# Mutations in an antibody Fv modelled against an alphaproteobacterial membrane protein

The target was a membrane protein from Alphaproteobacteria: MVAHGNQRNKWRREAFIEAYGPGRFTIGDRVINGALLVLPDRWIPLDVAKFDHLDEDILTAIKPLMDGLDILLIGTGASMALIPGYVREWALAAHMSMDPMDSGAAARTFNVLLSEERRVAALLFPV

The starting Fv, numbered sequentially along each chain, was: VH: EVQLVESGGGLVQPGGSLRLSCAASGYISENSEMHWVRQAPGKGLEWVGMIDPYDGDTRFNPNFKDRFTISADTSKNTAYLQMNSLRAEDTAVYYCATDRGGLQFLYYWGQGTLVTVSS VL: DIQMTQSPSSLSASVGDRVTITCKSSQSIYYSEYKSNLLAWYQQKPGKAPKLLIYWAKNLKSGVPSRFSGSGSGTDFTLTISSLQPEDFATYYCQQSYDTPWTFGQGTKVEIK

Folding the sequences together gives this model.
């Protein structure tokens, strides 16, 4: 629920990933350039271009959003990348089952799990 | 690494106009908000307003709404603060700052540019 | 508008002292979509831009020394410096980002005793 008087327009209400391609994802009627966090009912853009530029400030900021979720899909770009230890430790601390894969696979898997009403999030980096 | 550089400050007479620029270098998400914050000499920080460059949406501190406008040129990674009907109390250092995507805190700051309004 | 009130407006302290600064908002700044209180703390030295120290009340920005910490909830927030260092003499501002206009506290100047 959006708080009354809140003028932030970054909180988006659509979660189903319609399309993906180089540099972008499509959710609903919107094209999003860059990385994003997708939750069951919303998404938030992230100010990081590539998976290897992910930092602790981003991870710390999104940790509270993992409450009540079980699965975190990580779409690392065009191909699956190795997950650094600090990301694995972060996921463990957030009580999330972490599944890395290429971003296309992550987007498709997210949609399937969402349609099955699973408690899933996806951290997606564009191809 | 991200750098924000303000420019366009200077001396202006009361009633005059001035346009400030904030040029960003490095990666900033097109969904990051661009903010202006000012500080009068010896005083605290005052939020002026912001623009979301994705859709051009702006928000202002009501104290400036009718005199100041904010715009952006995404092709140049630059935001602008247009200040009209300037008053002596508008004398301040003007900072630009950005959030980290949708995360709503001012992570990157420029060095500031001084605007002096004197009669 | 949400008013942010800092206390004290200035203080004098010695290196090694524990320093606390409080910030009160005129209404709750808890934002349910982020499950966080939308309060930041900034440090500013004379002639320099502010630097972010703490975001969302309690999260230490990377690279900021661990002697800084933030706490509080609802309307009452605290910045703590556990053992003051020479480089910590500065002015500190709290700021809410819950609703526009975004507002800052009036600042707390920390001076050497």
């Amino acid at each position: 629920m959006v708080a009354h008087g809140n003028q932030r327009n970054k909180w988006r209400r659509e979660a189903f990933i319609e399309a993906y391609g180089p540099g972008r994802f499509t959710i609903g009627d919107r094209v999003i350039n860059g990385a994003l966090l997708v939750l069951p009912d919303r998404w938030i853009p992230l100010d990081v271009a590539k998976f290897d530029h992910l930092d602790e400030d981003i991870l710390t900021a999104i940790k509270p959003l993992m409450d009540g979720l079980d699965i975190l899909l990580i779409g690392t770009g065009a191909s699956m990348a190795l997950i650094p230890g600090y990301v694995r430790e972060w996921a463990l601390a957030a009580h999330m089952s972490m599944d890395p894969m290429d971003s296309g696979a992550a987007a498709r898997t997210f949609n399937v799990l969402l349609s099955e009403e699973r408690r899933v999030a996806a951290l997606l980096f564009p191809v | 690494e991200v750098q924000l550089v303000e420019s366009g400050g200077g001396l202006v007479q009361p009633g005059g106009s001035l346009r400030l620029s904030c040029a960003a270098s490095g990666y900033i998400s097109e969904n990051s908000e661009m903010h202006w914050v000012r500080q009068a000499p010896g005083k605290g920080l005052e939020w002026v307003g912001m623009i979301d460059p994705y859709d051009g949406d702006t928000r202002f501190n009501p104290n400036f709404k009718d005199r100041f406008t904010i715009s952006a040129d995404t092709s140049k990674n630059t935001a602008y603060l247009q200040m009209n009907s300037l008053r002596a109390e508008d004398t301040a250092v003007y900072y630009c700052a950005t959030d980290r995507g949708g995360l709503q805190f001012l992570y990157y700051w420029g060095q500031g540019t001084l605007v002096t309004v004197s009669s | 508008d949400i008013q942010m009130t800092q206390s004290p407006s200035s203080l004098s302290a010695s290196v090694g002292d524990r320093v606390t600064i409080t910030c009160k908002s005129s209404q709750s700044i808890y934002y349910s979509e982020y499950k966080s209180n939308l309060l930041a703390w900034y440090q500013q030295k004379p002639g320099k831009a502010p630097k972010l120290l703490i975001y969302w009340a309690k999260n230490l920005k990377s690279g900021v020394p661990s002697r800084f910490s933030g706490s509080g909830s609802g309307t009452d927030f605290t910045l703590t410096i556990s053992s003051l260092q020479p480089e910590d003499f500065a002015t500190y501002y709290c700021q809410q980002s819950y609703d526009t206009p975004w507002t800052f506290g009036q600042g707390t100047k920390v001076e050497i005793k």

All structures and binding outcomes described here came from computation rather than experiment.

## Light Y31->Q

Light Y31, in CDR-L1, only grazed target W11. All told, the Y31->Q variant was predicted to bind more strongly than the starting design, and it became the reference. The glutamine made no persistent contact, while light K35 gained packing against target L65 and light E33 lost its packing against target W11. Removing the ring may have let the loop settle differently.

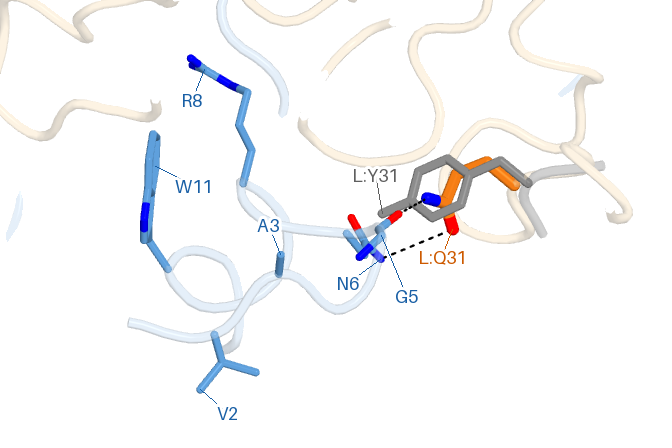
Light Y31->Q, with the old side chain in gray, the new one in orange and target residues, including R8 and W11, in blue. Throughout, dashed lines are the polar contacts of just the one model drawn; only those that persist from model to model count as bonds in the text.

## Heavy D52->P

Heavy D52, in CDR-H2, formed salt bridges with target R8 and R30. Our calculations indicated that D52->P strongly disfavored complex formation. Proline made no lasting contact, the pose shifted, and heavy R100 and G102 lost hydrogen bonds to the target backbone. Its rigid ring may have distorted CDR-H2.

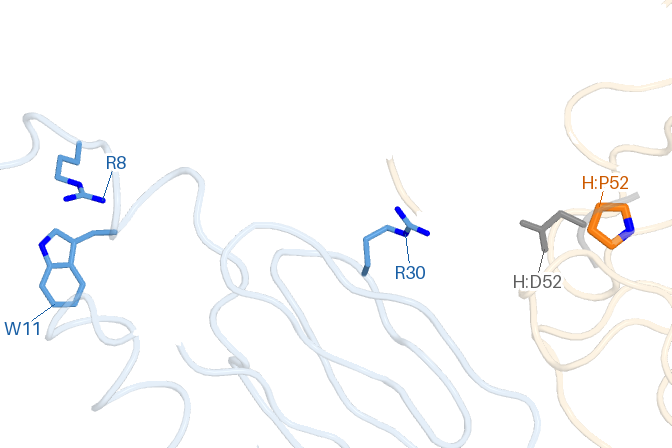
Heavy D52->P with target R8, W11 and R30.

## Light Y55->S

Light Y55, a framework residue, hydrogen-bonded to the side chain and backbone of target D57 and lay against target D57, T60 and A61. With Y55->S, the modelled complex seemed much more loosely bound. Serine held no stable contact, the binder moved, and heavy Y107 lost target D57. A side chain this short probably could not cover the helical surface as the ring had.

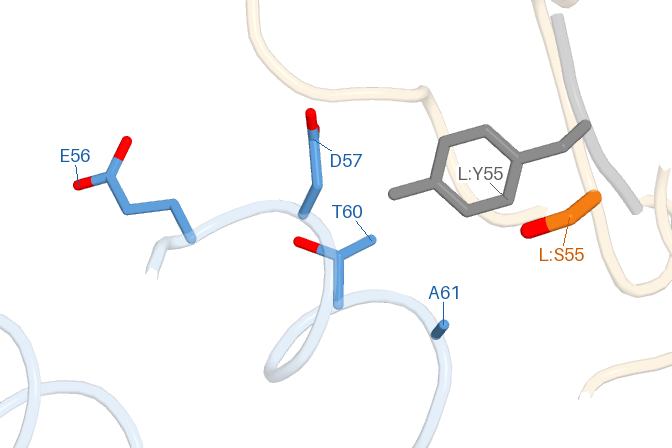
Light Y55->S with target D57, T60 and A61.

## Light E33->V

Light E33, in CDR-L1, rested against target R42 and hydrogen-bonded to it through its own backbone. Overall, the E33->V variant was predicted to bind more weakly. Valine kept that bond and packed against target R12, but heavy G102 and L103 lost contacts. The cost may have arisen indirectly, in CDR-H3.

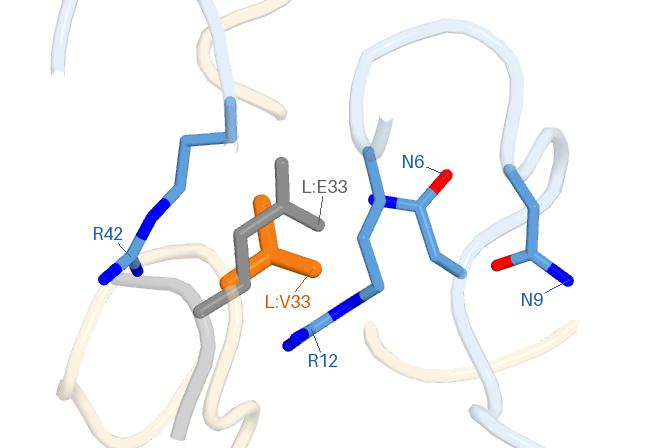
Light E33->V with target R12 and R42.

## Heavy D52->Q

This mutation replaced the aspartate that paired with target R8 and R30 by a longer, neutral amide. The calculations indicated that D52->Q greatly hindered complex formation. No reliable binding mode emerged, so contacts could not explain the loss.

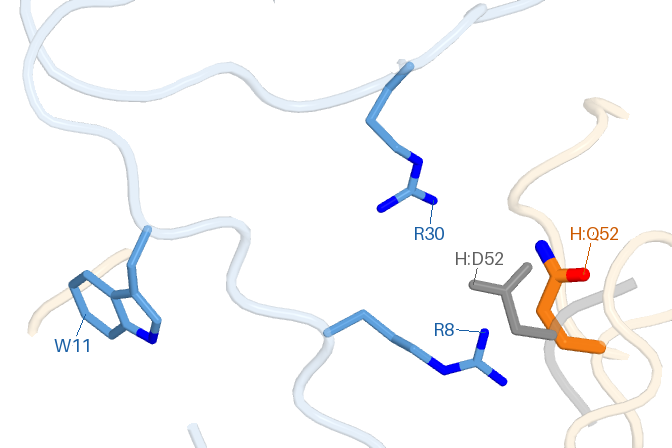
Heavy D52->Q with target R8, W11 and R30.

## Heavy Y54->F

Heavy Y54, in CDR-H2, packed against target R30 and hydrogen-bonded to the backbone of target V31. With Y54->F, the predicted complex seemed more loosely bound. The ring still met target R30, but the hydrogen bond disappeared, as did contacts made by heavy G102 and L103. The hydroxyl probably helped position the heavy chain.

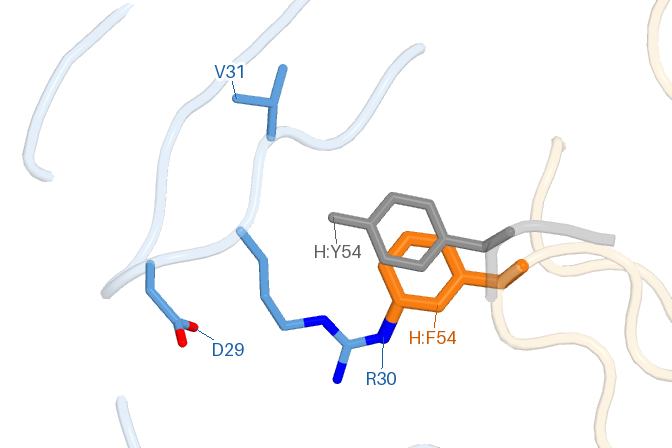
Heavy Y54->F with target D29, R30 and V31.

## Heavy L103->A

Heavy L103, in CDR-H3, sat against target L46 and A61. All told, the L103->A variant was predicted to bind far more weakly. It could not be placed on the target with confidence. Alanine was probably too small to fill the nonpolar space between the target's loop and helix.

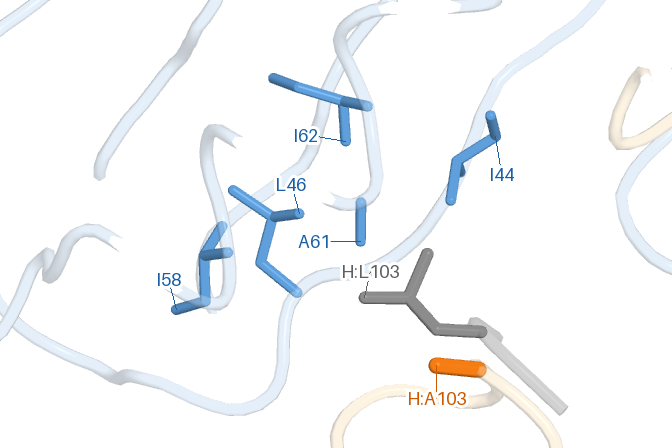
Heavy L103->A with target L46, I58, A61 and I62.

## Heavy F105->Y

Heavy F105, also in CDR-H3, made only marginal contact with target A61. Our calculations indicated that F105->Y strongly disfavored association. The binding geometry was uncertain, and the original contact did not explain so large an effect. The added hydroxyl may have lacked room or a polar partner.

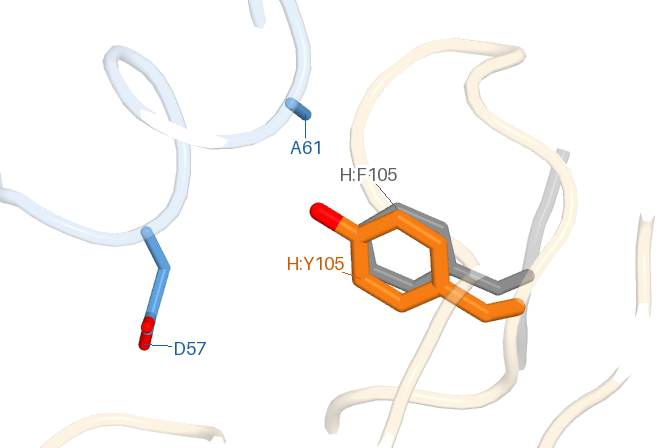
Heavy F105->Y with target D57 and A61.

## Heavy Y54->F and heavy R100->S

Heavy Y54 contacted target R30 and V31. Heavy R100, in CDR-H3, formed salt bridges with target D47 and D55, hydrogen-bonded to the D47 backbone and packed against target D47 and I58. With Y54->F and R100->S, the modelled complex seemed far more loosely bound, and no dependable pose was found. Because Y54->F alone had cost less, removing arginine from this acidic patch probably added to the damage, although R100->S was not tested separately.

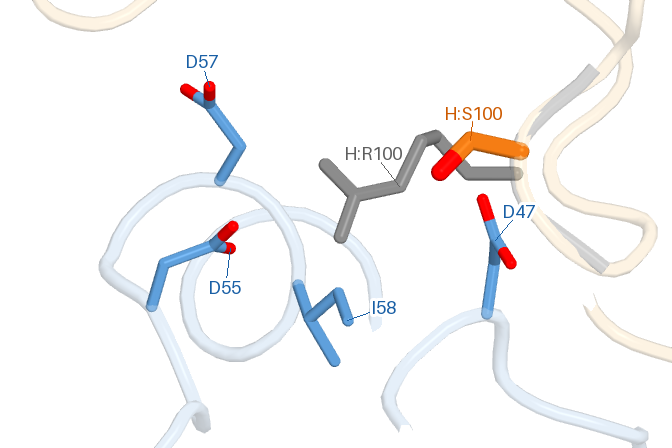
Heavy R100->S, with the variant laid onto the earlier design's pose, beside target D47, D55 and I58.

## Light S36->W

Light S36, in CDR-L1, just brushed target P64. The S36->W variant was predicted to bind much more weakly overall. Its position on the target was unresolved, but the bulky indole may have crowded either its own loop or the target helix.

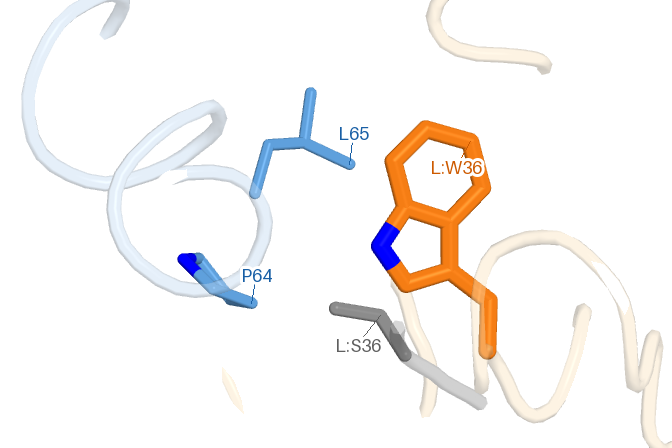
Light S36->W with target P64 and L65.

## Heavy Y107->L

Heavy Y107, in CDR-H3, lay against target D57 and hydrogen-bonded to it. The calculations indicated that Y107->L heavily disfavored complex formation. No trustworthy pose resulted. Leucine lacks both a flat ring and a side-chain donor for the carboxylate, and either loss could have mattered.

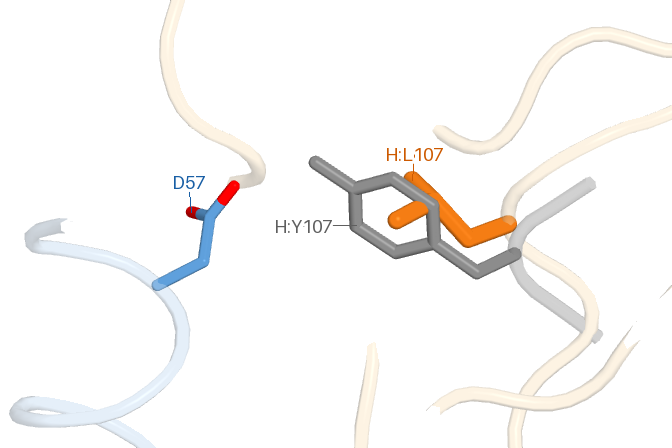
Heavy Y107->L with target D57.

## Heavy L103->S and light Q31->N

Heavy L103 touched target L46 and A61, whereas light Q31 had no consistent partner. With L103->S and Q31->N, the computed complex seemed much less tightly bound. Its geometry was too uncertain to assign contacts. Loss of nonpolar bulk would fit the result for heavy L103->A, but the effects of these mutations could not be separated.

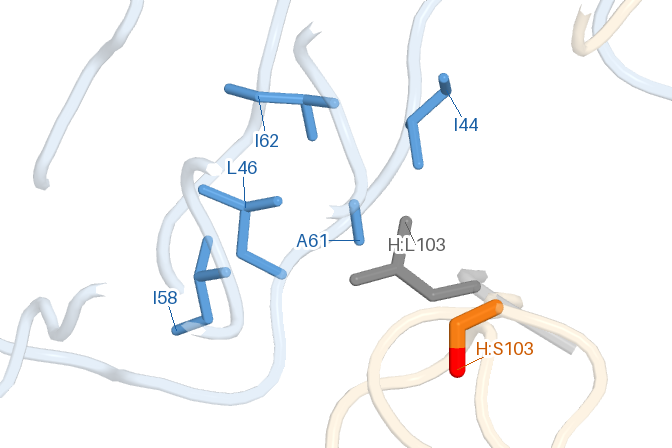
Heavy L103->S with target L46, I58, A61 and I62.

## Heavy D52->I

Here a branched, nonpolar residue replaced the aspartate that bridged target R8 and R30. All told, the D52->I variant was predicted to bind about as strongly as the reference, which was retained. Isoleucine packed against target R8, so the salt bridges appeared replaceable. This packing may have compensated in a way that proline and glutamine could not.

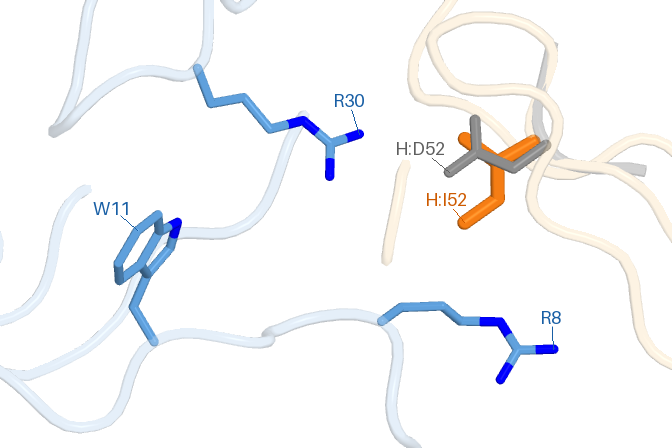
Heavy D52->I with target R8, W11 and R30.

## Heavy E33->W

Heavy E33, in CDR-H1, packed against target R8 and formed a salt bridge with it. Our calculations indicated that E33->W favored complex formation, and this design became the reference.

Tryptophan only skimmed target K10. Elsewhere, heavy N31 gained a hydrogen bond to the backbone of target L46 and heavy L103 reached target I58, while heavy Y27, S29 and E30 lost contacts. The benefit may have come from resettling of the loops more than from direct contact by the indole.

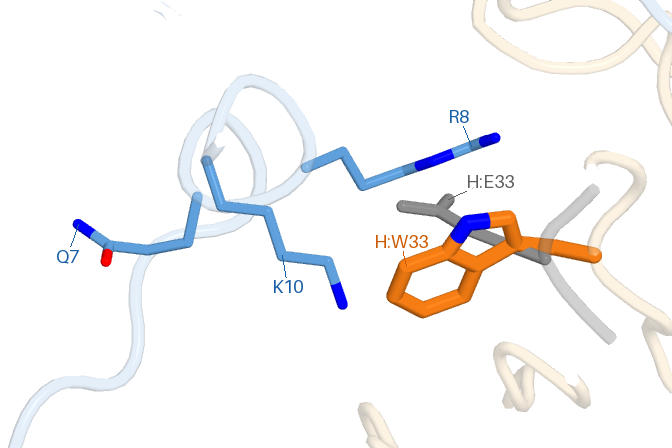
Heavy E33->W with target Q7, R8 and K10.

## Light Y34->R

Light Y34, in CDR-L1, rested on I44 in a target strand. With Y34->R, the modelled complex seemed far more loosely bound. Arginine made only glancing contacts with target V2, A3, P64 and L65. A flexible, charged side chain was probably a poor substitute for a ring against isoleucine.

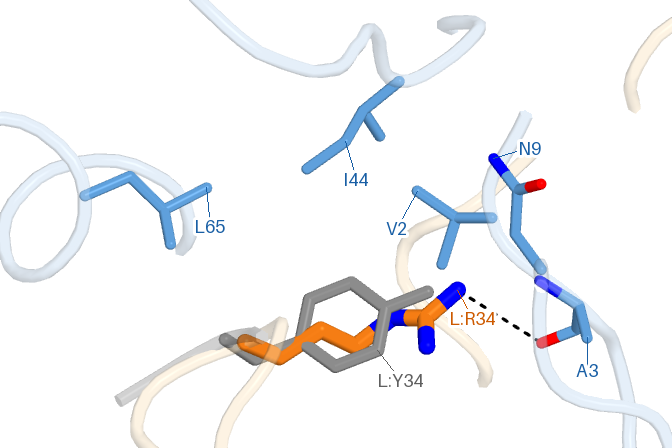
Light Y34->R with target V2, A3, I44 and L65.

## Light Y55->D

In the reference, light Y55 still hydrogen-bonded to target D57 and covered target D57, T60 and A61. Overall, the Y55->D variant was predicted to bind much more weakly. Aspartate scarcely reached target A61, and the pose shifted. Some heavy-chain contacts formed, but hydrogen bonds to target V31, L46 and D57 were lost. As with serine, the missing ring was a likely cause, perhaps compounded by repulsion from target D57.

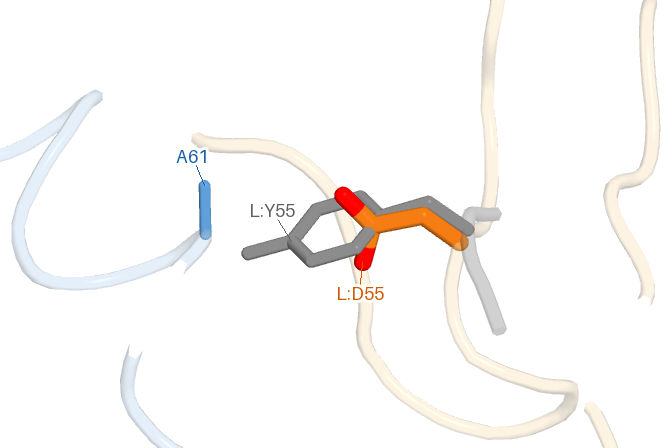
Light Y55->D, with the old binder laid onto the new pose, beside target A61.

## Heavy S32->A and light Y55->H

Heavy S32, in CDR-H1, lightly touched target D47, while light Y55 engaged target D57, T60 and A61. The calculations indicated that S32->A and Y55->H together favored complex formation, and both were carried forward.

Alanine packed against target D47. Histidine preserved the helix packing and the hydrogen bond to the target D57 side chain, though not to its backbone. Heavy S29 gained hydrogen bonds to target D47, and heavy Y27 moved from target V48 and A49 to H53. A polar ring probably supplied what serine and aspartate had lacked, but neither mutation could be credited alone.

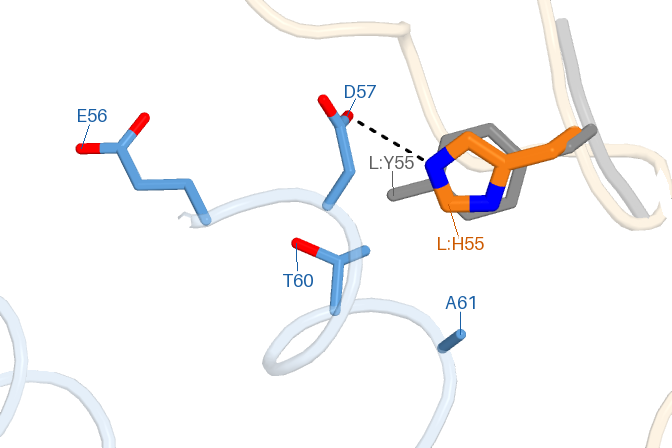
Light Y55->H with target D57, T60 and A61.

## Combined mutations: heavy S32->A and E33->W, light Y31->Q and Y55->H

This last reference was the best design, with a confidently modelled interface and far better predicted binding than the starting Fv. Its sequence was: VH: EVQLVESGGGLVQPGGSLRLSCAASGYISENAWMHWVRQAPGKGLEWVGMIDPYDGDTRFNPNFKDRFTISADTSKNTAYLQMNSLRAEDTAVYYCATDRGGLQFLYYWGQGTLVTVSS VL: DIQMTQSPSSLSASVGDRVTITCKSSQSIYQSEYKSNLLAWYQQKPGKAPKLLIHWAKNLKSGVPSRFSGSGSGTDFTLTISSLQPEDFATYYCQQSYDTPWTFGQGTKVEIK

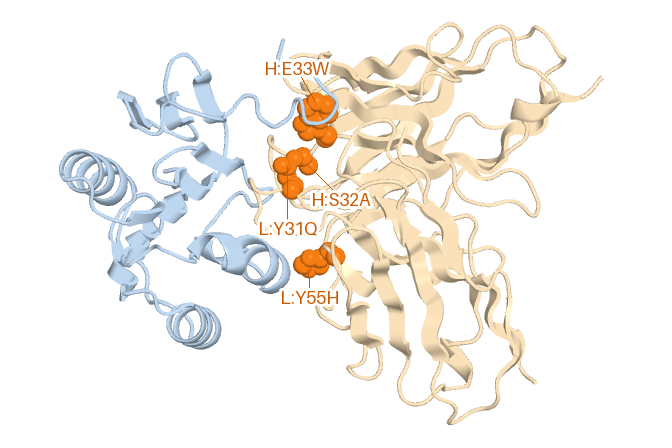
The whole final complex, with the target in pale blue, the binder in pale orange and side chains that differ from the start as orange spheres.

## What the predictions favored

The predictions favored a nonpolar CDR-H3 contact flanked by polar anchors. In the final model, heavy L103 lay against target L46, I58, A61 and I62, positively charged heavy R100 paired with target D47 and D55, and heavy G102 hydrogen-bonded to the backbone of target P45. Rings able to hydrogen-bond suited target D57, with tyrosine at heavy 107 and tyrosine or histidine at light 55. Tyrosine was also preferred at light 34, against target I44, and at heavy 54.

Salt bridges from heavy 33 and 52 appeared less essential: tryptophan outperformed glutamate at the first, and isoleucine roughly matched aspartate at the second. Glutamine was favored over tyrosine at light 31, whereas alanine at heavy 32 was supported only in combination.

The models argued against small residues at heavy 103, serine or aspartate at light 55, leucine at heavy 107, arginine at light 34, proline or glutamine at heavy 52, and probably loss of heavy R100. Valine at light 33 and phenylalanine at heavy 54 carried smaller but clear costs. Enlarging light S36 or heavy F105 was strongly disfavored, so a faint contact with the target did not imply room to grow.